# An antibody Fv against non-specific lipid-transfer protein 2

Target, non-specific lipid-transfer protein 2 from Pentapetalae: VTCSPVQLSPCLGPINSGAPSPTTCCQKLREQRPCLCGYLKNPSLRQYVNSPNARKLASNCGVPVPQC

Starting Fv, with heavy (H:) and light (L:) chains each numbered sequentially: VH: QVQLVQSGAEVKKPGASVKVSCKASGYTFTKYTISWVRQAPGQGIEWMGWILPLVDYANYAQKVQGRVTMTTDRSTSTAYMDLRSLRSDDTAVYYCARELFPFFAEPGEEEQDYVWGQGTTVTVSS VL: DVVMTQSPLSLPVTLGQPASISCRSSQSLSDSYGDADLNWFQQRPGQSPRRLIYKVSNRDSGVPDRFSGSGSGTDFTLKISRVEAEDVGFYYCMQKQLFPATFGGGTKVEIK

Here is the predicted structure of the unmutated complex.
Amino acid sequence: VTCSPVQLSPCLGPINSGAPSPTTCCQKLREQRPCLCGYLKNPSLRQYVNSPNARKLASNCGVPVPQC
Amino acid sequence: QVQLVQSGAEVKKPGASVKVSCKASGYTFTKYTISWVRQAPGQGIEWMGWILPLVDYANYAQKVQGRVTMTTDRSTSTAYMDLRSLRSDDTAVYYCARELFPFFAEPGEEEQDYVWGQGTTVTVSS
Amino acid sequence: DVVMTQSPLSLPVTLGQPASISCRSSQSLSDSYGDADLNWFQQRPGQSPRRLIYKVSNRDSGVPDRFSGSGSGTDFTLKISRVEAEDVGFYYCMQKQLFPATFGGGTKVEIK
Repeated sequence: VTCSPVQLSPCLGPINSGAPSPTTCCQKLREQRPCLCGYLKNPSLRQYVNSPNARKLASNCGVPVPQC
Repeated sequence: QVQLVQSGAEVKKPGASVKVSCKASGYTFTKYTISWVRQAPGQGIEWMGWILPLVDYANYAQKVQGRVTMTTDRSTSTAYMDLRSLRSDDTAVYYCARELFPFFAEPGEEEQDYVWGQGTTVTVSS
Repeated sequence: DVVMTQSPLSLPVTLGQPASISCRSSQSLSDSYGDADLNWFQQRPGQSPRRLIYKVSNRDSGVPDRFSGSGSGTDFTLKISRVEAEDVGFYYCMQKQLFPATFGGGTKVEIK
């Protein structure tokens, strides 16, 4: 897979609000799963992908945020 | 040259609404958030919310939730902040500001300048 | 909301001397990796604010190296090593680590 944080844009609503995630968000999260540790190394991306709402969202999509 | 140019000063009565525009130029409008802040006379800066034009996603500070709507027009690269049910304590200079949204930063791309508009004075008086 | 408390509120300084501004947050701004999204802005009289420092210690483009930032957790500092006349104005810390973003109350830097 090509790692690109912009592919996770469908998840921005659920990440910020805690709203139920759309199917497209979960699909993109699964596709980008191998990239998550790389994203977590960037502090700016980490604020979005490792927040409490993001961790809950990822778990609900079956793609728990890894410990890196 | 990156610029954010805001609409002119407004004088409003309590209960009215105001819509401030923020026209962007010199950069890719959809890659940056537009944040709105305000500064009451002699006071510090208060953050009101932000919008990401690419997906039309806006998020608002609790204090103004329910009274503010932030929108964009991608065809004119313009952001708007509409504040309703105005009160005297809404008197302030309103600023738009942009920042690169991290999802669009390319590898090796440095943090971009945090660029501000010139400000729009909104006066709410009886 | 995270409350950002700045001190001093007013900072008269002599040209060429150092200045130091403190910013304290009501909650830790350090994430589990030790990084914090704490920023410093300068607002000269009659002008829009300008970012000086992002993510605690990184100078923004075009910012003189006499400006430096430091800190972690709840305590952050902006230092000006040798104050110049153009440094007059208000300085604000701002955190973007915890939603919503919040600003400190500001510190007025003036000569004398």

All structures and binding outcomes here are predictions, with no measurements behind them.

## The CDR-H3 tip and its neighbours

Round 1 combined H:F103→R/L:D35→Q/L:K96→I and came out far behind the starting design in the prediction, with no reliable pose. H:F103 had lain against target residues P5, V6, L8, S9, L12, L45 and Y48, a largely nonpolar patch ill suited to arginine. L:D35 had formed a salt bridge with R46, which glutamine cannot do, and L:K96 a backbone hydrogen bond to Q47. Any of the substitutions could have contributed.

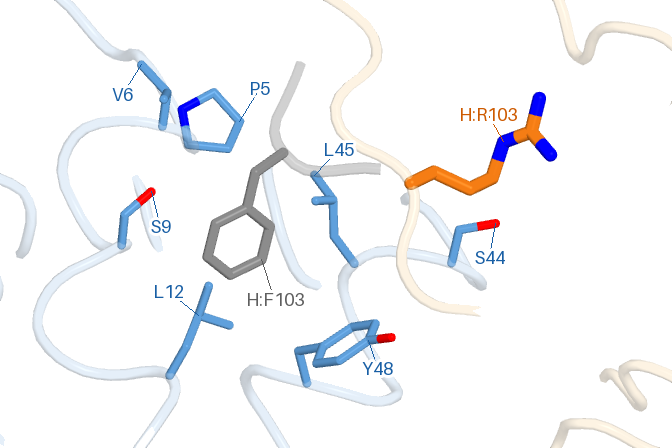
H:F103→R laid onto the parent's pose near V6, L12, L45 and Y48, with the old side chain gray, the new one orange and target residues blue. Dashes in these pictures mark polar contacts in a single prediction; the text goes by what most predictions agree on, which may be fewer bonds.

In round 2, H:F104→L finished about level in the prediction and was not kept. Leucine touched V6 as phenylalanine had, suggesting that this nonpolar contact did not need a ring here.

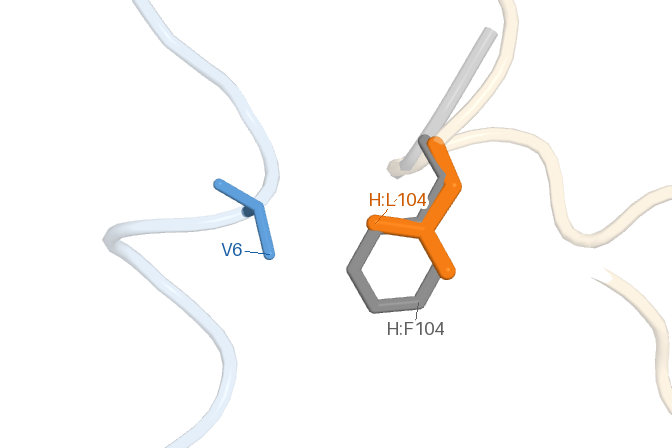
H:F104→L beside target V6.

Round 3 brought H:L54→R/H:F101→H/L:L98→G, which came out ahead in the prediction and became the parent. H:R54 grazed V6, where leucine had made no stable contact. H:H101 preserved the packing on L12 and Y48 with a smaller, more polar ring, while L:G98, like the leucine before it, stayed clear of the target. H:W50 newly leaned on N16. No substitution could be credited alone.

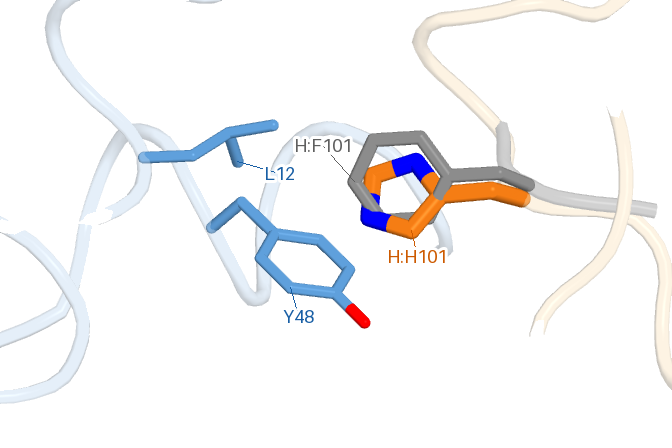
H:F101→H with target L12 and Y48.

With H:R54→F/H:N59→G/L:F99→R, round 4 roughly tied the parent in the prediction and was set aside. H:F54 settled on S9 instead of brushing V6, H:G59 lost a faint contact with N16, and L:R99 skimmed Y48 as well as N16. H:V55 reached L12 and L:K55 switched its hydrogen bond from Q47 to S44, but L:D37 packing and the L:K96 bond at Q47 disappeared. Gains and losses may have cancelled.

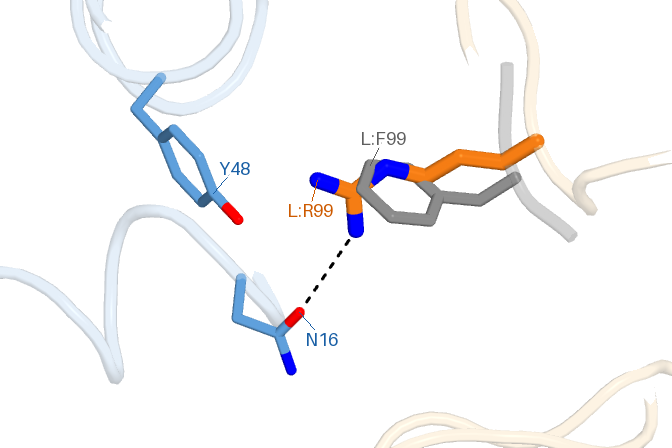
L:F99→R near target N16 and Y48.

Round 5 repeated H:F104→L on the round 3 parent, and it came out behind in the prediction. Leucine still met V6, but H:W50 left N16 and L:K55 again exchanged Q47 for S44. Given round 2, the cost probably depended on the surrounding residues more than on the V6 contact itself.

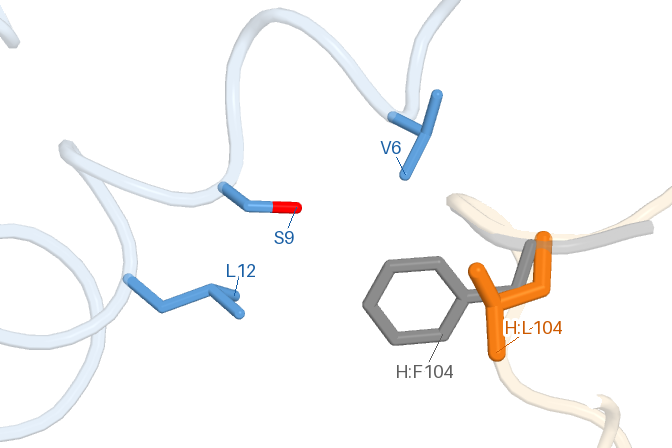
H:F104→L with target V6, S9 and L12.

## The S44–Y48 helix

H:P102→K/L:Y33→N/L:D37→Y, in round 6, fell far behind in the prediction and could not be placed with confidence. H:P102 had nestled against S44, L45 and Y48, L:Y33 had rested on R46, and L:D37 had engaged Q47. A flexible cation replacing proline, the loss of an aromatic face beside arginine, and extra bulk near Q47 were all plausible causes.

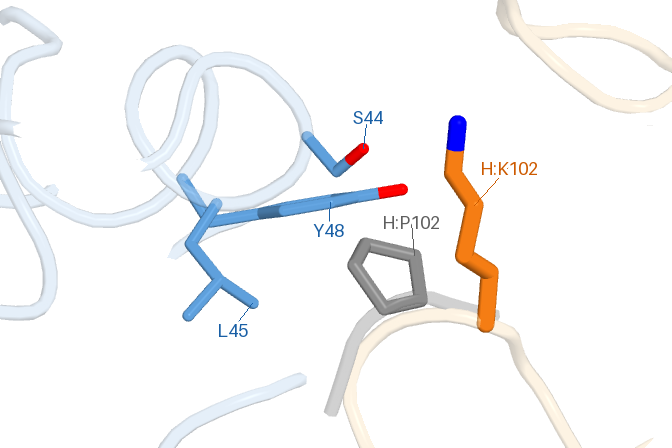
H:P102→K beside target S44, L45 and Y48.

Round 7 tried H:P102→T/H:F103→N/L:F99→T and also came out far behind in the prediction, without a dependable pose. L:F99 had only brushed N16, whereas the heavy-chain pair had covered P5, L8, L12, S44, L45, Y48 and V49. Small polar side chains would probably cover that surface poorly.

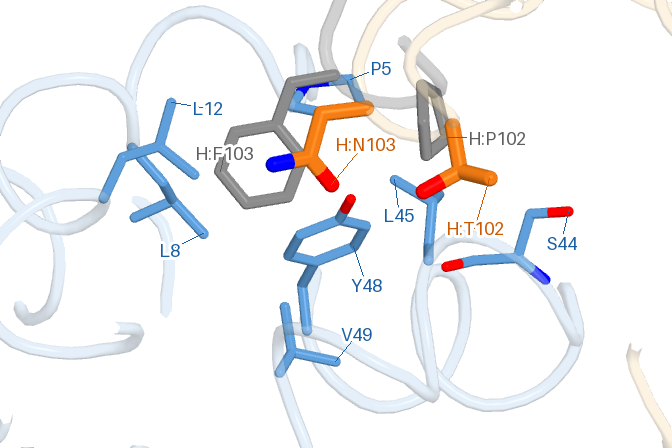
H:P102→T/H:F103→N laid onto the parent's pose, near target P5, L12, L45 and Y48.

## The margins of the interface

In round 8, H:T33→A/H:L100→G/H:Y114→L ended far behind the parent in the prediction, and its placement was uncertain. None of these residues had held a steady target contact, so the interface offered no direct explanation. Shrinking them together may have removed support for CDR-H3.

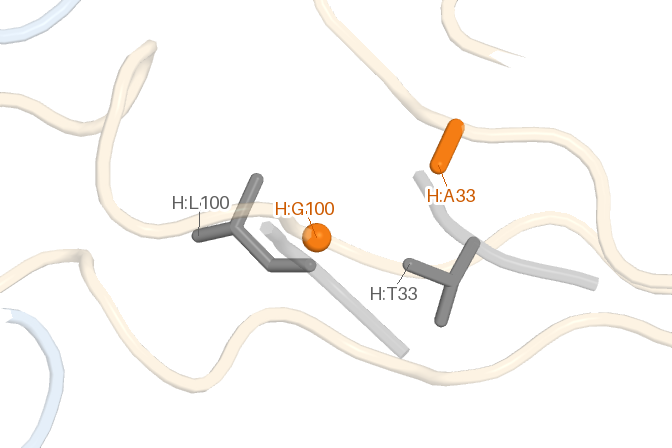
H:T33→A and H:L100→G, with no target residue close enough to draw.

The prediction put round 9, H:L52→K/L:Y33→R/L:F99→Y, far behind, with no trustworthy pose. H:L52 had just reached L12, and L:F99 had just reached N16. Lysine may have brought charge too near the nonpolar patch, and arginine in place of L:Y33 may have repelled R46.

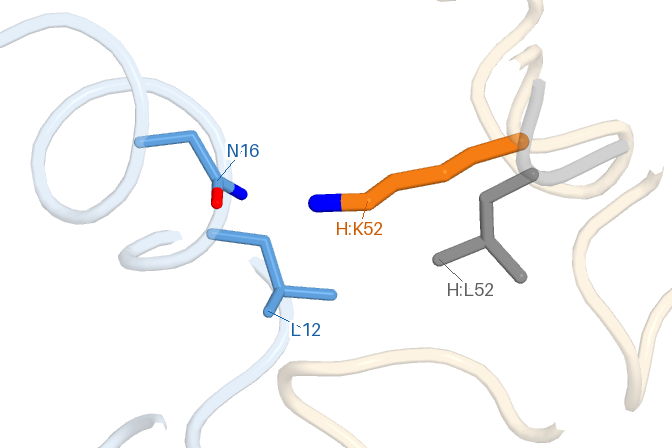
H:L52→K laid onto the parent's pose near target L12 and N16.

Round 10 changed only L:Q97→L and came out behind in the prediction. Both side chains merely grazed Q47, yet L:K55 and L:K96 lost their hydrogen bonds to it. A new bond from L:S32 to N50 apparently did not compensate.

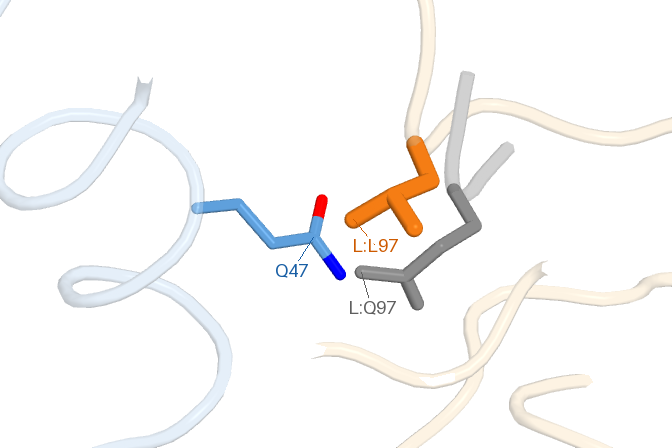
L:Q97→L next to target Q47.

For round 11, H:L100→S/H:Q112→E/L:P100→T came out ahead in the prediction and was carried forward. None of these positions contacted the target steadily before or after, but the interface shifted. H:V55 met S9, and H:Y57 packed on L12 and hydrogen-bonded to N16. Meanwhile H:W50 left N16, H:H101 left L12, and H:F103 lost its backbone bond to V6. The benefit was presumably indirect, through loop positioning.

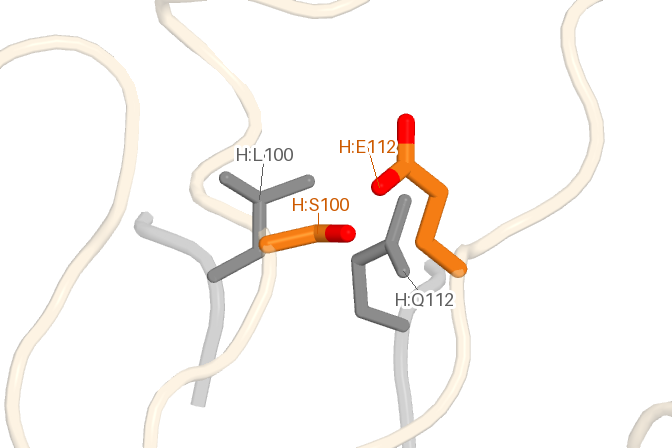
H:L100→S and H:Q112→E, with no target residue within drawing range.

## The light chain at R46 and Q47

L:K96→Y alone made up round 12, and it trailed far behind in the prediction. Lysine's backbone hydrogen bond to Q47 gave way to glancing contacts with Q47 and Y48. H:P102 came off L45 and Y48, and H:F103 slid from P5 onto Y48. H:F104 gained L12 and H:E106 bonded to S4, but the bulky ring seemed to have unseated CDR-H3.

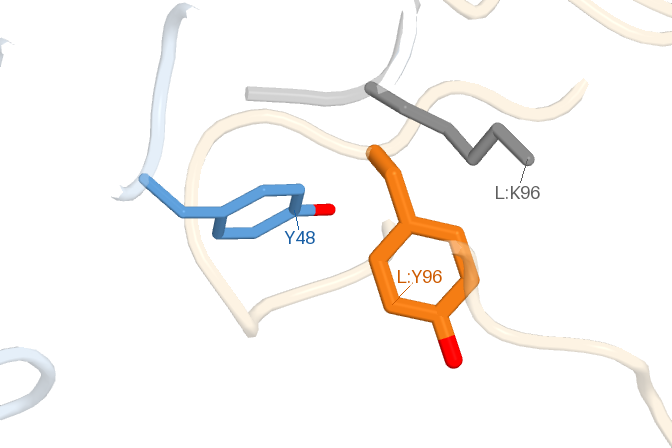
L:K96→Y beside target Y48.

Round 13, H:F104→D/L:D31→G/L:D35→N, came out far behind in the prediction and yielded no convincing pose. It removed both carboxylates that had formed salt bridges with R46, and replaced the ring touching nonpolar V6 with a charge. Either effect could have been costly.

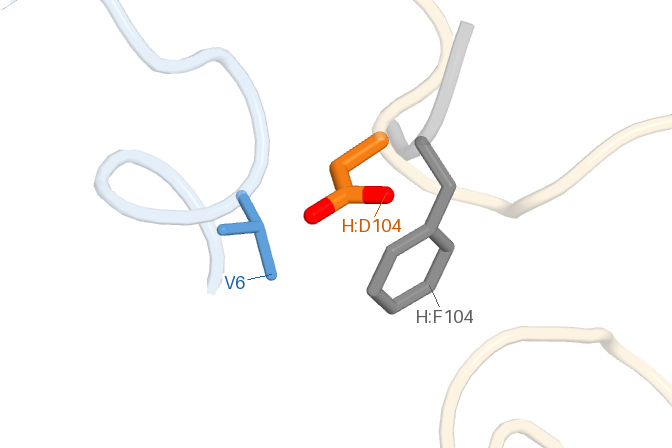
H:F104→D laid onto the parent's pose beside target V6.

In round 14, L:D31→Y by itself landed far behind in the prediction, again with no secure placement. Tyrosine could not reproduce the salt bridge to R46, and keeping L:D35 was not enough. The lost charge was a likely cause, though crowding by the ring remained possible.

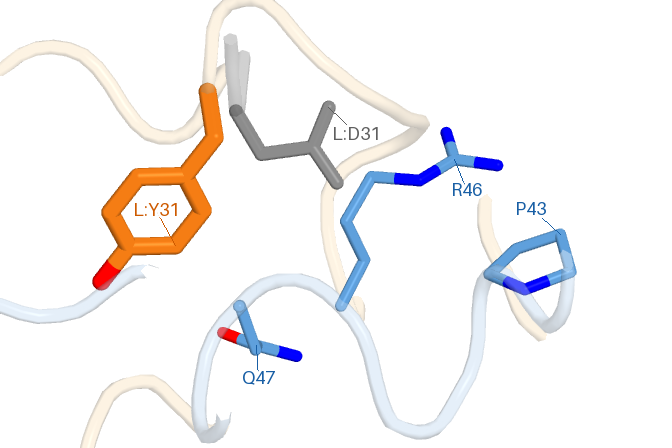
L:D31→Y near target P43, R46 and Q47.

## The L12–N16 face and flanking loops

Round 15 introduced H:N59→T/L:Y33→E/L:F99→E, which came out far behind in the prediction with its pose unresolved. In this parent, H:N59 hydrogen-bonded to N16 and L:F99 packed on L12, I15, N16 and Y48. Glutamate was probably a poor fit for that largely hydrophobic site. Any attraction between L:E33 and R46, where the tyrosine had rested, failed to rescue the combination.

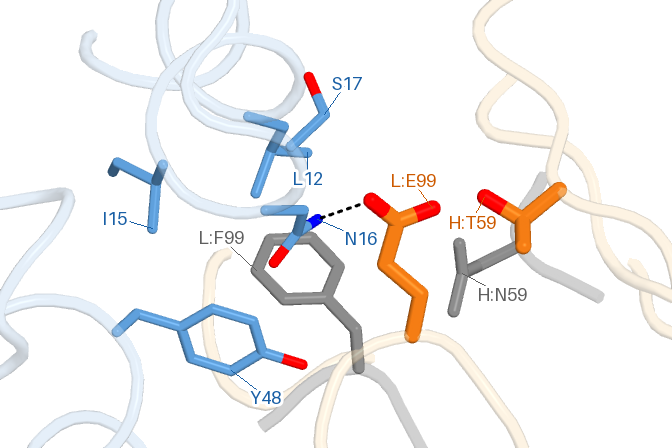
L:F99→E and H:N59→T near target L12, I15, N16 and Y48.

H:T33→A, alone in round 16, came out ahead in the prediction and became the parent. Neither residue contacted the target steadily, and the only difference was H:F103 leaving L8, so the contacts did not explain the gain. The result cast suspicion on the other substitutions in round 8, although the parent had changed since then.

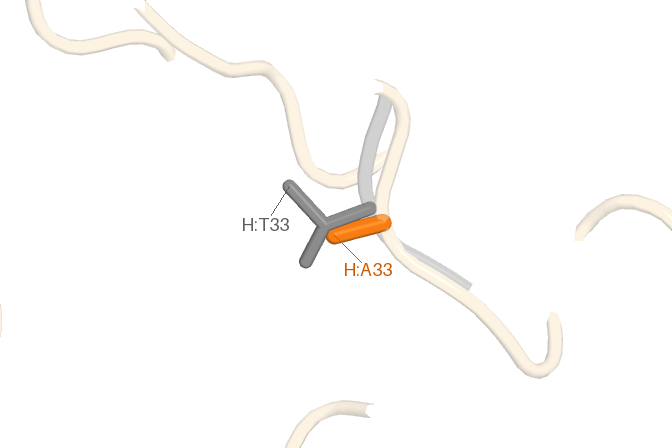
H:T33→A, with no target residue near enough to show.

In round 17, H:R54→G/L:Y33→G/L:F99→M came out far behind in the prediction. Methionine retained the contacts with L12, I15, N16 and Y48, but H:G54 lost V6 and L:G33 scarcely reached R46. L:D35 also lost P43 and its salt bridge to R46, and H:P102 left Y48. The tyrosine may have helped hold R46 against the aspartates.

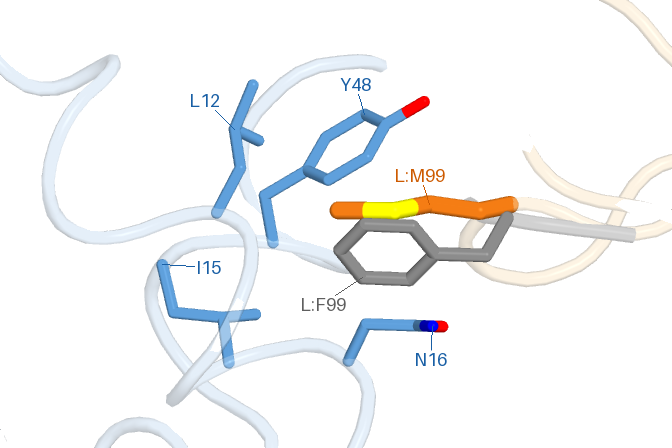
L:F99→M with target L12, I15, N16 and Y48.

## What the target wants

The best design was the round 16 parent, far ahead of the start in the prediction and with a confidently modelled interface. It carried H:T33→A/H:L54→R/H:L100→S/H:F101→H/H:Q112→E/L:L98→G/L:P100→T.

Final sequence: VH: QVQLVQSGAEVKKPGASVKVSCKASGYTFTKYAISWVRQAPGQGIEWMGWILPRVDYANYAQKVQGRVTMTTDRSTSTAYMDLRSLRSDDTAVYYCARESHPFFAEPGEEEEDYVWGQGTTVTVSS VL: DVVMTQSPLSLPVTLGQPASISCRSSQSLSDSYGDADLNWFQQRPGQSPRRLIYKVSNRDSGVPDRFSGSGSGTDFTLKISRVEAEDVGFYYCMQKQGFTATFGGGTKVEIK

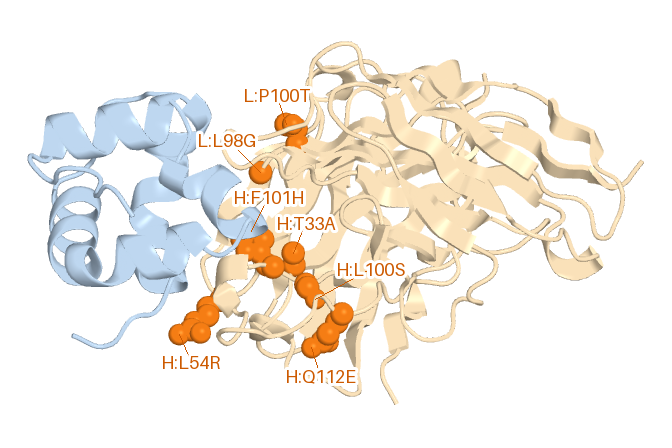
The final complex, with the target pale blue, the binder pale orange and side chains that differ from the start as orange spheres.

The predictions favored nonpolar cover for the target's helical face: phenylalanine at H:103 over P5, V6, S9, L12 and L45, proline at H:102 against S44, L45 and Y48, and phenylalanine at H:104 on V6. A large hydrophobic residue at L:99 suited L12, I15 and Y48 once the loops had shifted. Around this core they favored hydrogen-bonding groups, with H:Y57 and H:N59 at N16, H:H101 at Y48, L:K55 at S44, and the L:G98 backbone at Q47 and Y48. R46 was best met by aspartates at L:31 and L:35 beside the ring of L:Y33.

The clearest things to avoid, each tested alone, were tyrosine at L:31 or L:96 and, less severely, leucine at L:97. Combinations that put polar or charged side chains at H:102–104, or removed L:Y33, all fared badly in the prediction, though individual blame remained uncertain. The predicted gains came mostly from rounds that altered positions with little direct contact, while keeping the hydrophobic tip and the R46 partners in place.